A surface that mixes oily side chains with charged ones sets a binder two chemical tasks: cover the nonpolar patches, and leave the charges either a partner or access to water. This site on the chaperone modulatory protein CbpM, from Alphaproteobacteria, is such a surface, with glutamates among its leucines, isoleucines and tyrosines.

Target sequence: MLTINDVFELSELSEDEIAAIAEHEHIPQICAAEYGYYLCHTEGGTPALHRIILDDIEAARAAGHHEKAERLRAVLRKFVQEHRELLNTSQAE

Starting binder, an 84-residue miniprotein: SVNRLLLIIYLIYKISINVLKKGGVTKEELEQYMRADKFLSNIIRDLYKKGKIKTKKQKKDFKKAIKLSKEFKKILKEVDRKLN

The two are predicted to dock like this:
Amino acid sequence: MLTINDVFELSELSEDEIAAIAEHEHIPQICAAEYGYYLCHTEGGTPALHRIILDDIEAARAAGHHEKAERLRAVLRKFVQEHRELLNTSQAE
Amino acid sequence: SVNRLLLIIYLIYKISINVLKKGGVTKEELEQYMRADKFLSNIIRDLYKKGKIKTKKQKKDFKKAIKLSKEFKKILKEVDRKLN
Repeated sequence: MLTINDVFELSELSEDEIAAIAEHEHIPQICAAEYGYYLCHTEGGTPALHRIILDDIEAARAAGHHEKAERLRAVLRKFVQEHRELLNTSQAE
Repeated sequence: SVNRLLLIIYLIYKISINVLKKGGVTKEELEQYMRADKFLSNIIRDLYKKGKIKTKKQKKDFKKAIKLSKEFKKILKEVDRKLN
């Protein structure tokens, strides 16, 4: 029987990326995993996920949660590194 | 892939329906599941609209997803009624 952890693994997203989506959209983490996987496999979706993480960073800064903002910034750096070619290829046409 | 998207959708519905049936869900949690219904329904619709459902297996899995989507919406309404 598959579990919640299997959903996270199938999504190919890190726990931090999933949490960022779940926080931004106010949905359960298992649904955020699906949404994130869907975005990354849909044209224009990787930039949308990038925006989601950026929005979470700004929200944390505005709330004075500077440690959270730094953690999210690290998440964004890893996300960009992992998707650099996809982002450039999609935008370069 | 489409096959993986359909698998994950199926798993999310099965897990979420079970959680909601067990009870003990807060109003905040219910609202999260109601928003999730919107996102999952949009993904299902997008797959169909863009012609991503091609193989016999994918069509069968897609039909299962539709059935679970309907069951999920029903249970959300039932839980919402109980919490109000």

The complexes are modeled and the outcomes are predicted from them, so nothing here is measured. Each trial makes one or more swaps in the parent, the best binder so far.

## Trial 1: Position 33

Isoleucine in place of Tyr33 is predicted to bind worse. The tyrosine, on binder helix 2, rests against target Pro28, and without it the model cannot place the binder reliably. Aromatic rings stack well on proline, which a branched side chain may be unable to imitate.

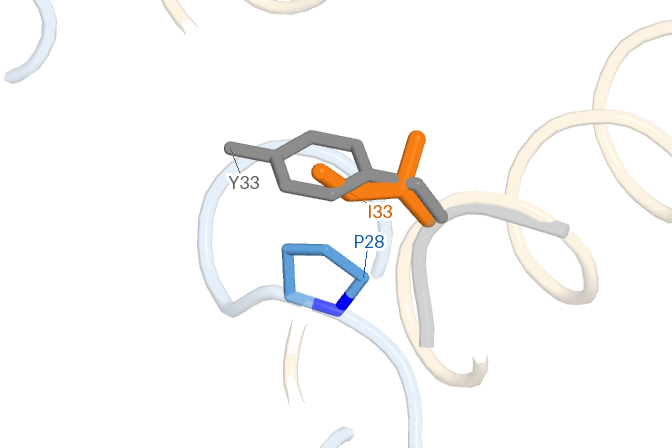
Isoleucine in place of Tyr33, overlaid on the parent's pose near target Pro28, with the old side chain gray, the new one orange and the target blue. Dashes in these pictures mark polar contacts in a single prediction; the text goes by what most predictions agree on, which may be fewer bonds.

## Trial 2: Position 11

Lysine in place of Leu11 leaves the prediction about level, so the parent stays. On helix 1, leucine touches target Leu2 and Val7, whereas lysine touches target Leu2 and Leu10. Its long hydrocarbon stem probably stands in for leucine.

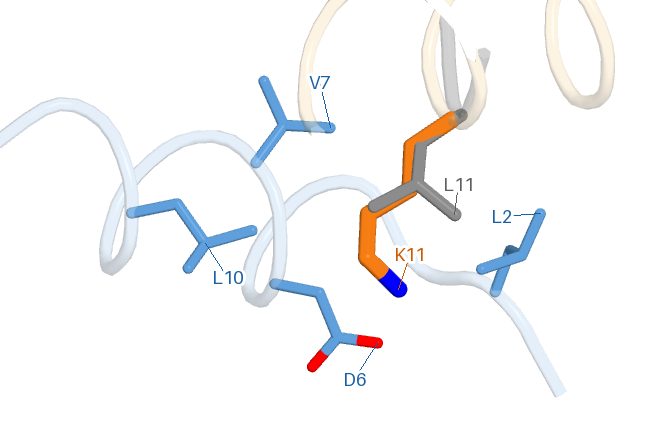
Lysine in place of Leu11, with target Leu2, Asp6, Val7 and Leu10.

## Trial 3: Positions 36 and 40

Serine in place of Ala36, with isoleucine in place of Leu40, is computed to be neutral and is not kept. Serine retains alanine's contacts with target Ile27 and Cys31, and isoleucine settles against that cysteine, which leucine only grazes. Neither swap changes size much.

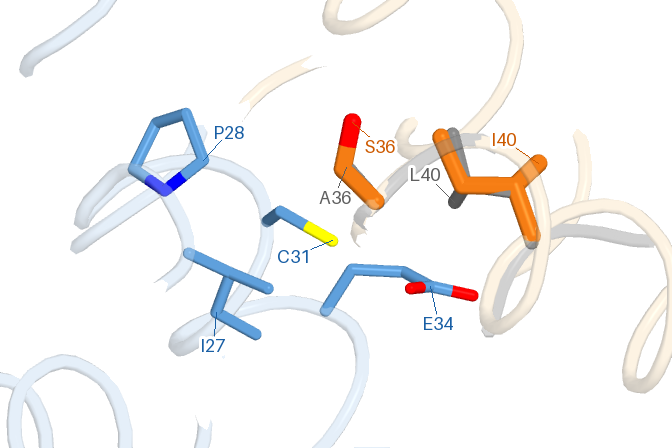
Serine and isoleucine in place of Ala36 and Leu40, near target Ile27, Cys31 and Glu34.

## Trial 4: Position 32

With isoleucine in place of Gln32, the design is less likely to bind, by the model. Glutamine lies along the target loop of His26, Ile27 and Pro28, while the variant has no dependable pose. A flexible, polar side chain may follow this loop better than a stiff, branched one.

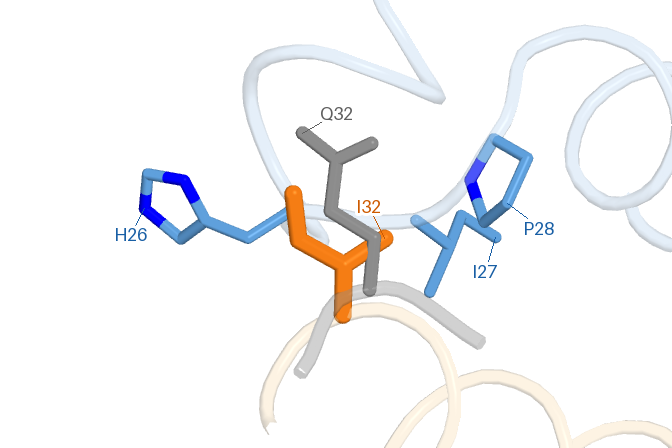
Isoleucine in place of Gln32, with target His26, Ile27 and Pro28.

## Trial 5: Positions 32 and 36

Histidine in place of Gln32 and glutamate in place of Ala36 are together computed to be unfavorable. Both original residues touch target Ile27, and the variant's placement is uncertain. Burying a charge there could be costly, but losing glutamine could also be responsible.

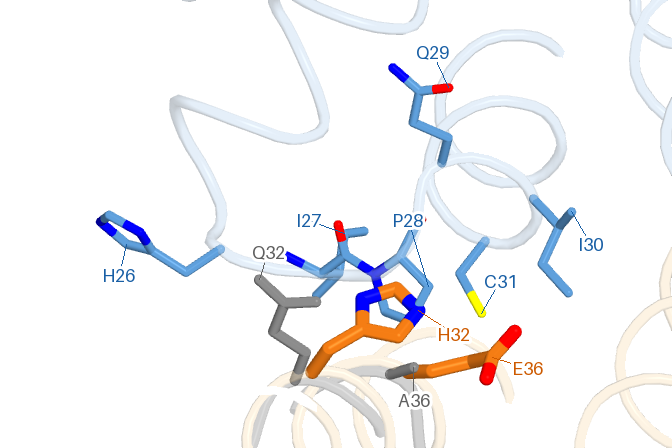
Histidine and glutamate in place of Gln32 and Ala36, overlaid on the parent's pose beside target His26 through Cys31.

## Trial 6: Position 39

Arginine in place of Phe39 is predicted to bind about as well as the parent, which remains. Phenylalanine lies against target Glu25, Ile27 and Tyr35. Arginine gives up the isoleucine but forms a salt bridge to the glutamate and a hydrogen bond to the tyrosine, apparently an even trade.

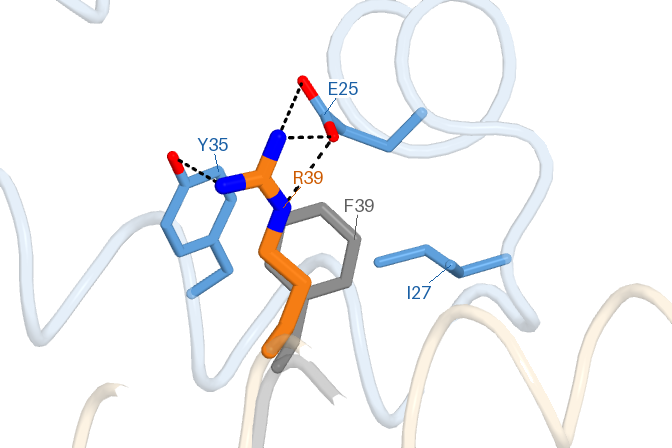
Arginine in place of Phe39, with target Glu25, Ile27 and Tyr35.

## Trial 7: Positions 11 and 36

Glutamate in place of Leu11, with leucine in place of Ala36, is inferior by the score. The originals meet nonpolar patches, at target Leu2 and Val7 and at target Ile27 and Cys31, and no trustworthy complex emerges for the variant. The acid may suit its patch poorly, or leucine may fit awkwardly.

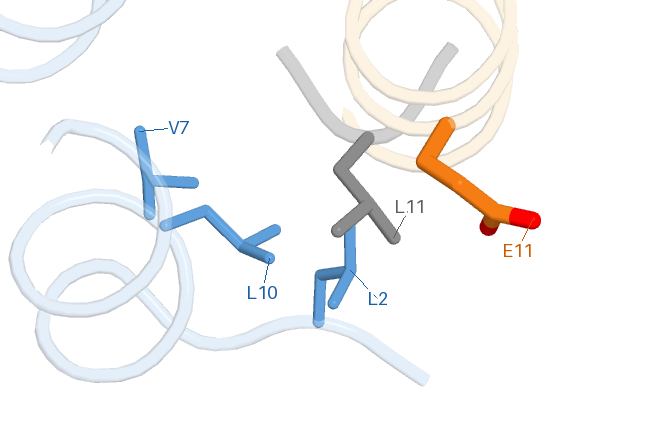
Glutamate in place of Leu11, with target Leu2, Val7 and Leu10.

## Trial 8: Position 46

Methionine in place of Asp46 makes little computed difference and is set aside. Aspartate hydrogen-bonds to target Tyr38, which methionine merely brushes. That bond seems to add little, perhaps because water can supply an equivalent.

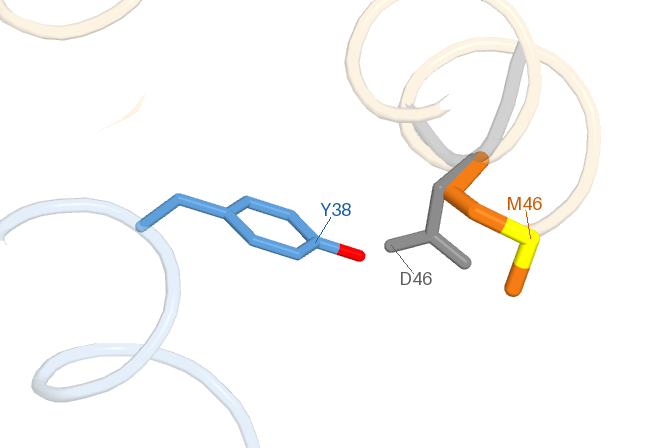
Methionine in place of Asp46, beside target Tyr38.

## Trial 9: Position 15

Tyrosine in place of Ile15 is predicted to bind better and gives the new parent. From helix 1, isoleucine reaches only target Ile30, while tyrosine spans target Ile4 and Ile30. Binder Ile12 also gains contact with target Val7. The larger ring plausibly shields more nonpolar surface from water.

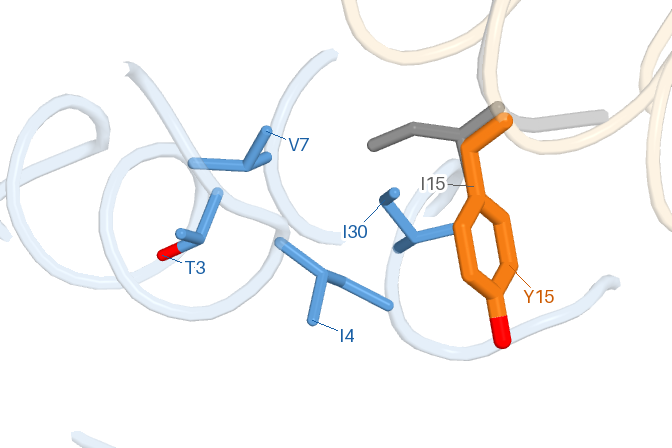
Tyrosine in place of Ile15, with target Thr3, Ile4, Val7 and Ile30.

## Trial 10: Position 36

Methionine in place of Ala36 is far superior by the score and is carried forward. Alanine touches target Ile27 and Cys31, whereas methionine touches target Pro28 and Cys31. Nearby packing shifts too, with binder Leu40 meeting the cysteine as binder Ile12 leaves it. A long, unbranched side chain may mold itself to space that alanine leaves empty.

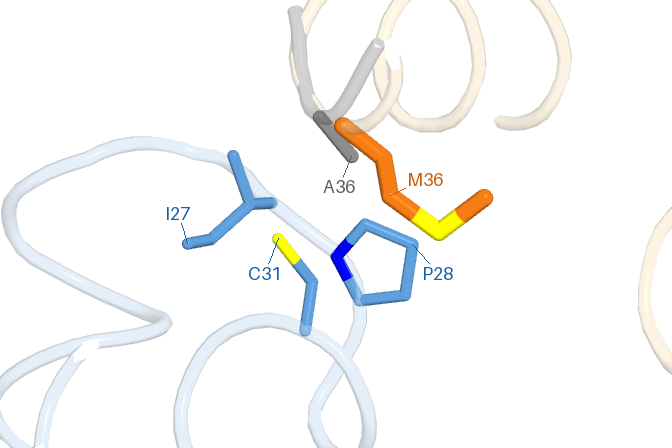
Methionine in place of Ala36, with target Ile27, Pro28 and Cys31.

## Trial 11: Positions 39 and 40

Isoleucine in place of Phe39 and threonine in place of Leu40 make the design more likely to bind, by the model, and both enter the parent. Isoleucine keeps target Ile27 and Tyr35 while exchanging target Glu25 for Cys31. Threonine drops leucine's contact with that cysteine and hydrogen-bonds to target Glu34. Either the nonpolar fit or the partner for the acid could explain the gain.

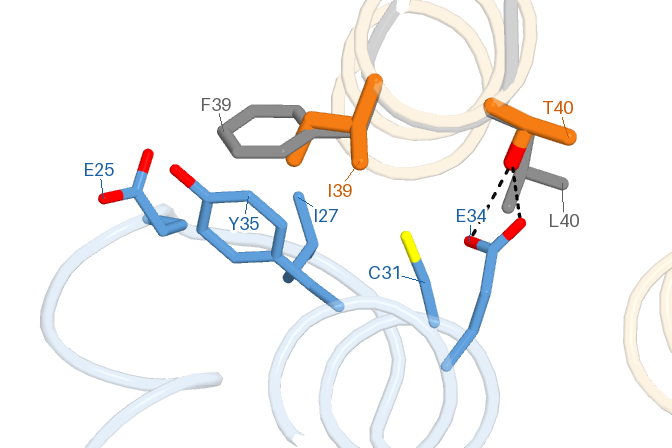
Isoleucine and threonine in place of Phe39 and Leu40, near target Ile27, Cys31, Glu34 and Tyr35.

## Trial 12: Position 12

Valine in place of Ile12 is roughly equal by the score, so isoleucine stays. Both contact target Val7, Ile30 and Glu34, suggesting that the extra carbon is dispensable.

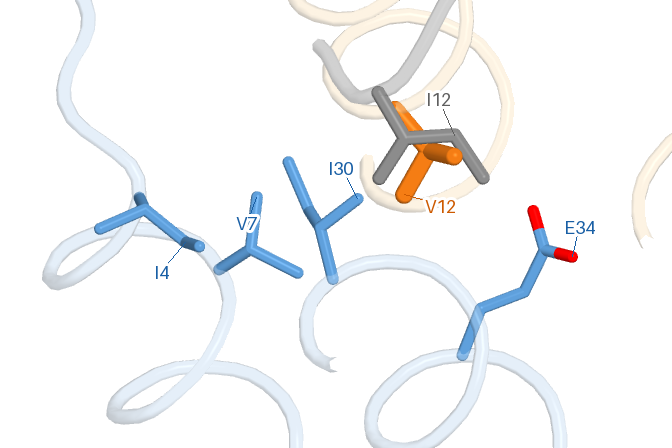
Valine in place of Ile12, with target Ile4, Val7, Ile30 and Glu34.

## Trial 13: Position 4

Histidine in place of Arg4 is computed to be unfavorable. Both lie against target Leu10 and Tyr37, but only arginine forms a salt bridge with target Glu12 and a hydrogen bond to the target's Leu10 backbone. Histidine is shorter and mostly uncharged, and losing those polar links is the likely cost.

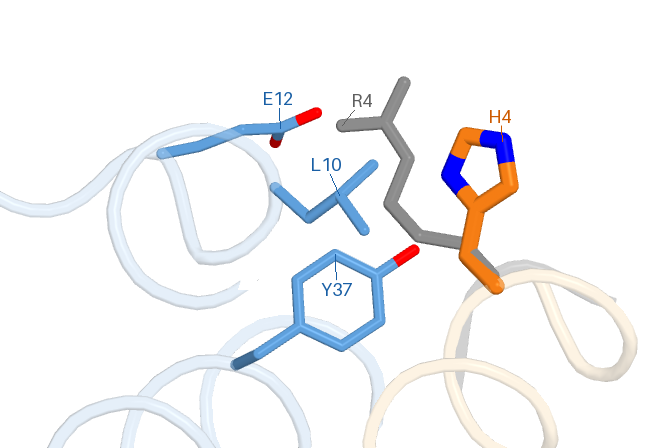
Histidine in place of Arg4, with target Leu10, Glu12 and Tyr37.

## Trial 14: Positions 36 and 44

Alanine in place of Met36, with lysine in place of Ile44, is predicted to bind much like the parent, which is retained. Alanine keeps target Cys31 and adds target Ile27, while neither residue at 44 makes a lasting contact. The contacts do not explain why undoing trial 10 costs so little. Methionine's value may depend on the other swaps present.

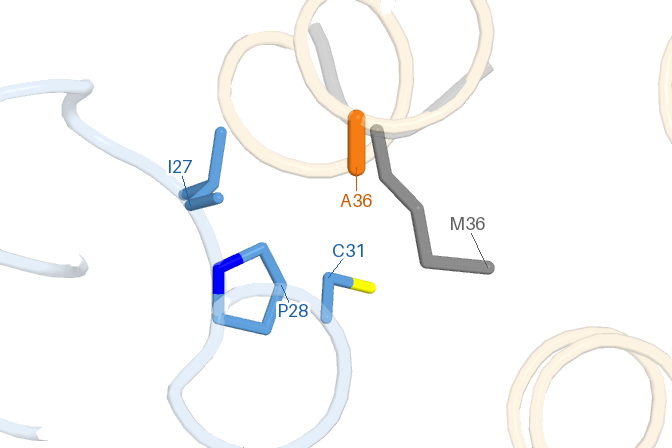
Alanine in place of Met36, with target Ile27, Pro28 and Cys31.

## Trial 15: Positions 7 and 12

Lysine in place of Leu7 and threonine in place of Ile12 are computed to be neutral together, and neither is adopted. Lysine keeps target Leu10 but loses target Leu2, which binder Tyr15 picks up, possibly compensating. Threonine holds target Ile30 and Glu34 but lets go of target Val7.

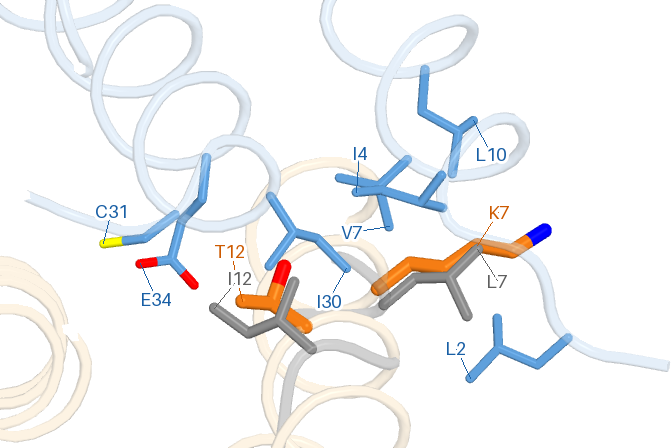
Lysine and threonine in place of Leu7 and Ile12, near target Leu2, Val7, Leu10, Ile30 and Glu34.

## Trial 16: Position 14

With isoleucine in place of Lys14, binding is about as likely, by the model, and the parent stands. Neither side chain consistently reaches the target, so the added nonpolar surface presumably has nothing to cover.

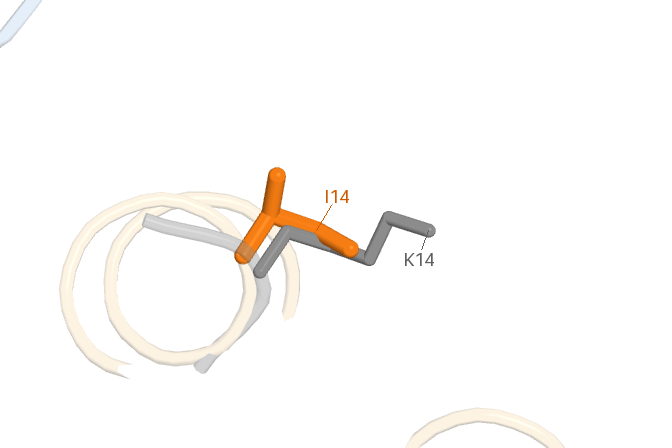
Isoleucine in place of Lys14, with no target residue near enough to draw.

## Trial 17: Position 50

Asparagine in place of Lys50 hardly moves the prediction and is left out. Lysine only skims target Thr42, and asparagine finds no regular partner, so there seems little to lose.

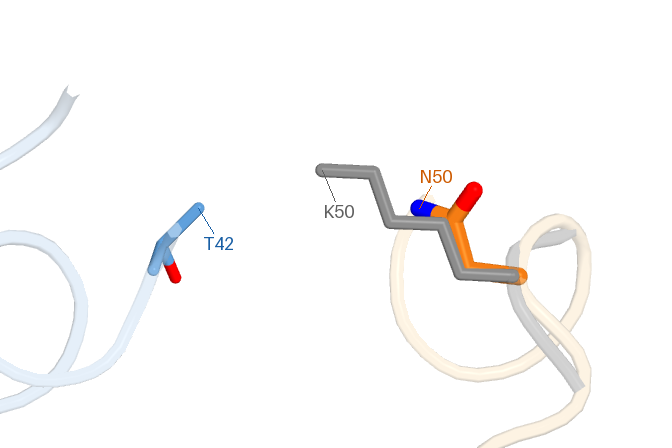
Asparagine in place of Lys50, near target Thr42.

## Trial 18: Positions 5 and 35

Phenylalanine in place of Leu5, with proline in place of Arg35, is predicted to bind worse. Phenylalanine preserves leucine's contacts with target Tyr37 and Tyr38. Proline touches target Ile27 but forfeits arginine's hydrogen bond to the backbone of target His26. Since it can also distort a helix, proline is the likelier cause, though neither swap is tested alone.

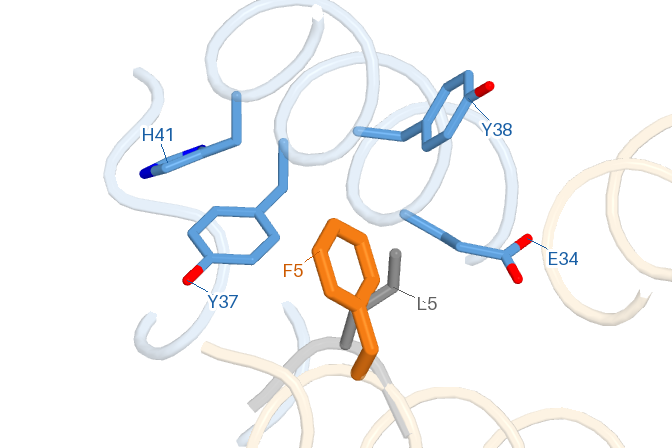
Phenylalanine in place of Leu5, with target Glu34, Tyr37, Tyr38 and His41.

## What the target wants

The best design is that of trial 11, carrying Tyr15, Met36, Ile39 and Thr40. It is predicted to bind far better than the start, with a confidently modeled interface.

Final sequence: SVNRLLLIIYLIYKYSINVLKKGGVTKEELEQYMRMDKITSNIIRDLYKKGKIKTKKQKKDFKKAIKLSKEFKKILKEVDRKLN

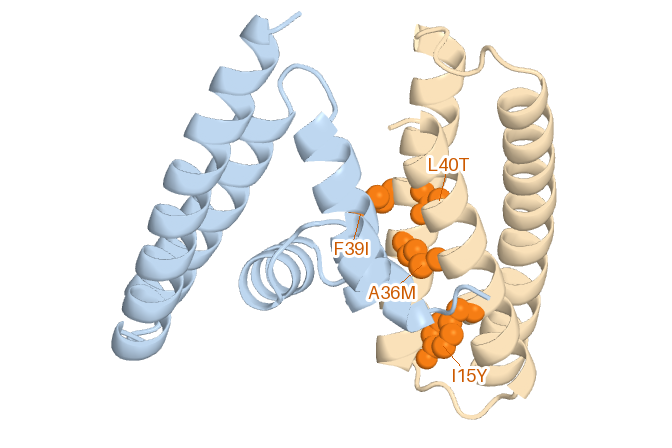
The final complex, with the target pale blue, the binder pale orange and side chains that differ from the start as orange spheres.

On binder helix 1, the predictions favor a long, positive side chain at 4 to reach target Glu12, and tyrosine at 15 to span target Ile4 and Ile30. Between them, binder positions 5, 7, 8, 11 and 12 supply nonpolar packing, although 7, 11 and 12 tolerate some polar substitutes.

On binder helix 2, they favor Gln32, Tyr33 and probably Arg35 against the target loop from His26 to Pro28. Flexible, nonpolar methionine suits position 36, though its advantage appears to depend on context. A branched nonpolar residue at 39 and a hydroxyl at 40, facing target Glu34, are favored as a pair.

The swaps tried at binder positions 14, 46 and 50 offer little. The predictions argue against removing Arg4's polar links or putting isoleucine at 32 or 33. Less certainly, since the evidence comes from paired swaps, they also discourage acids at 11 or 36 and proline within helix 2.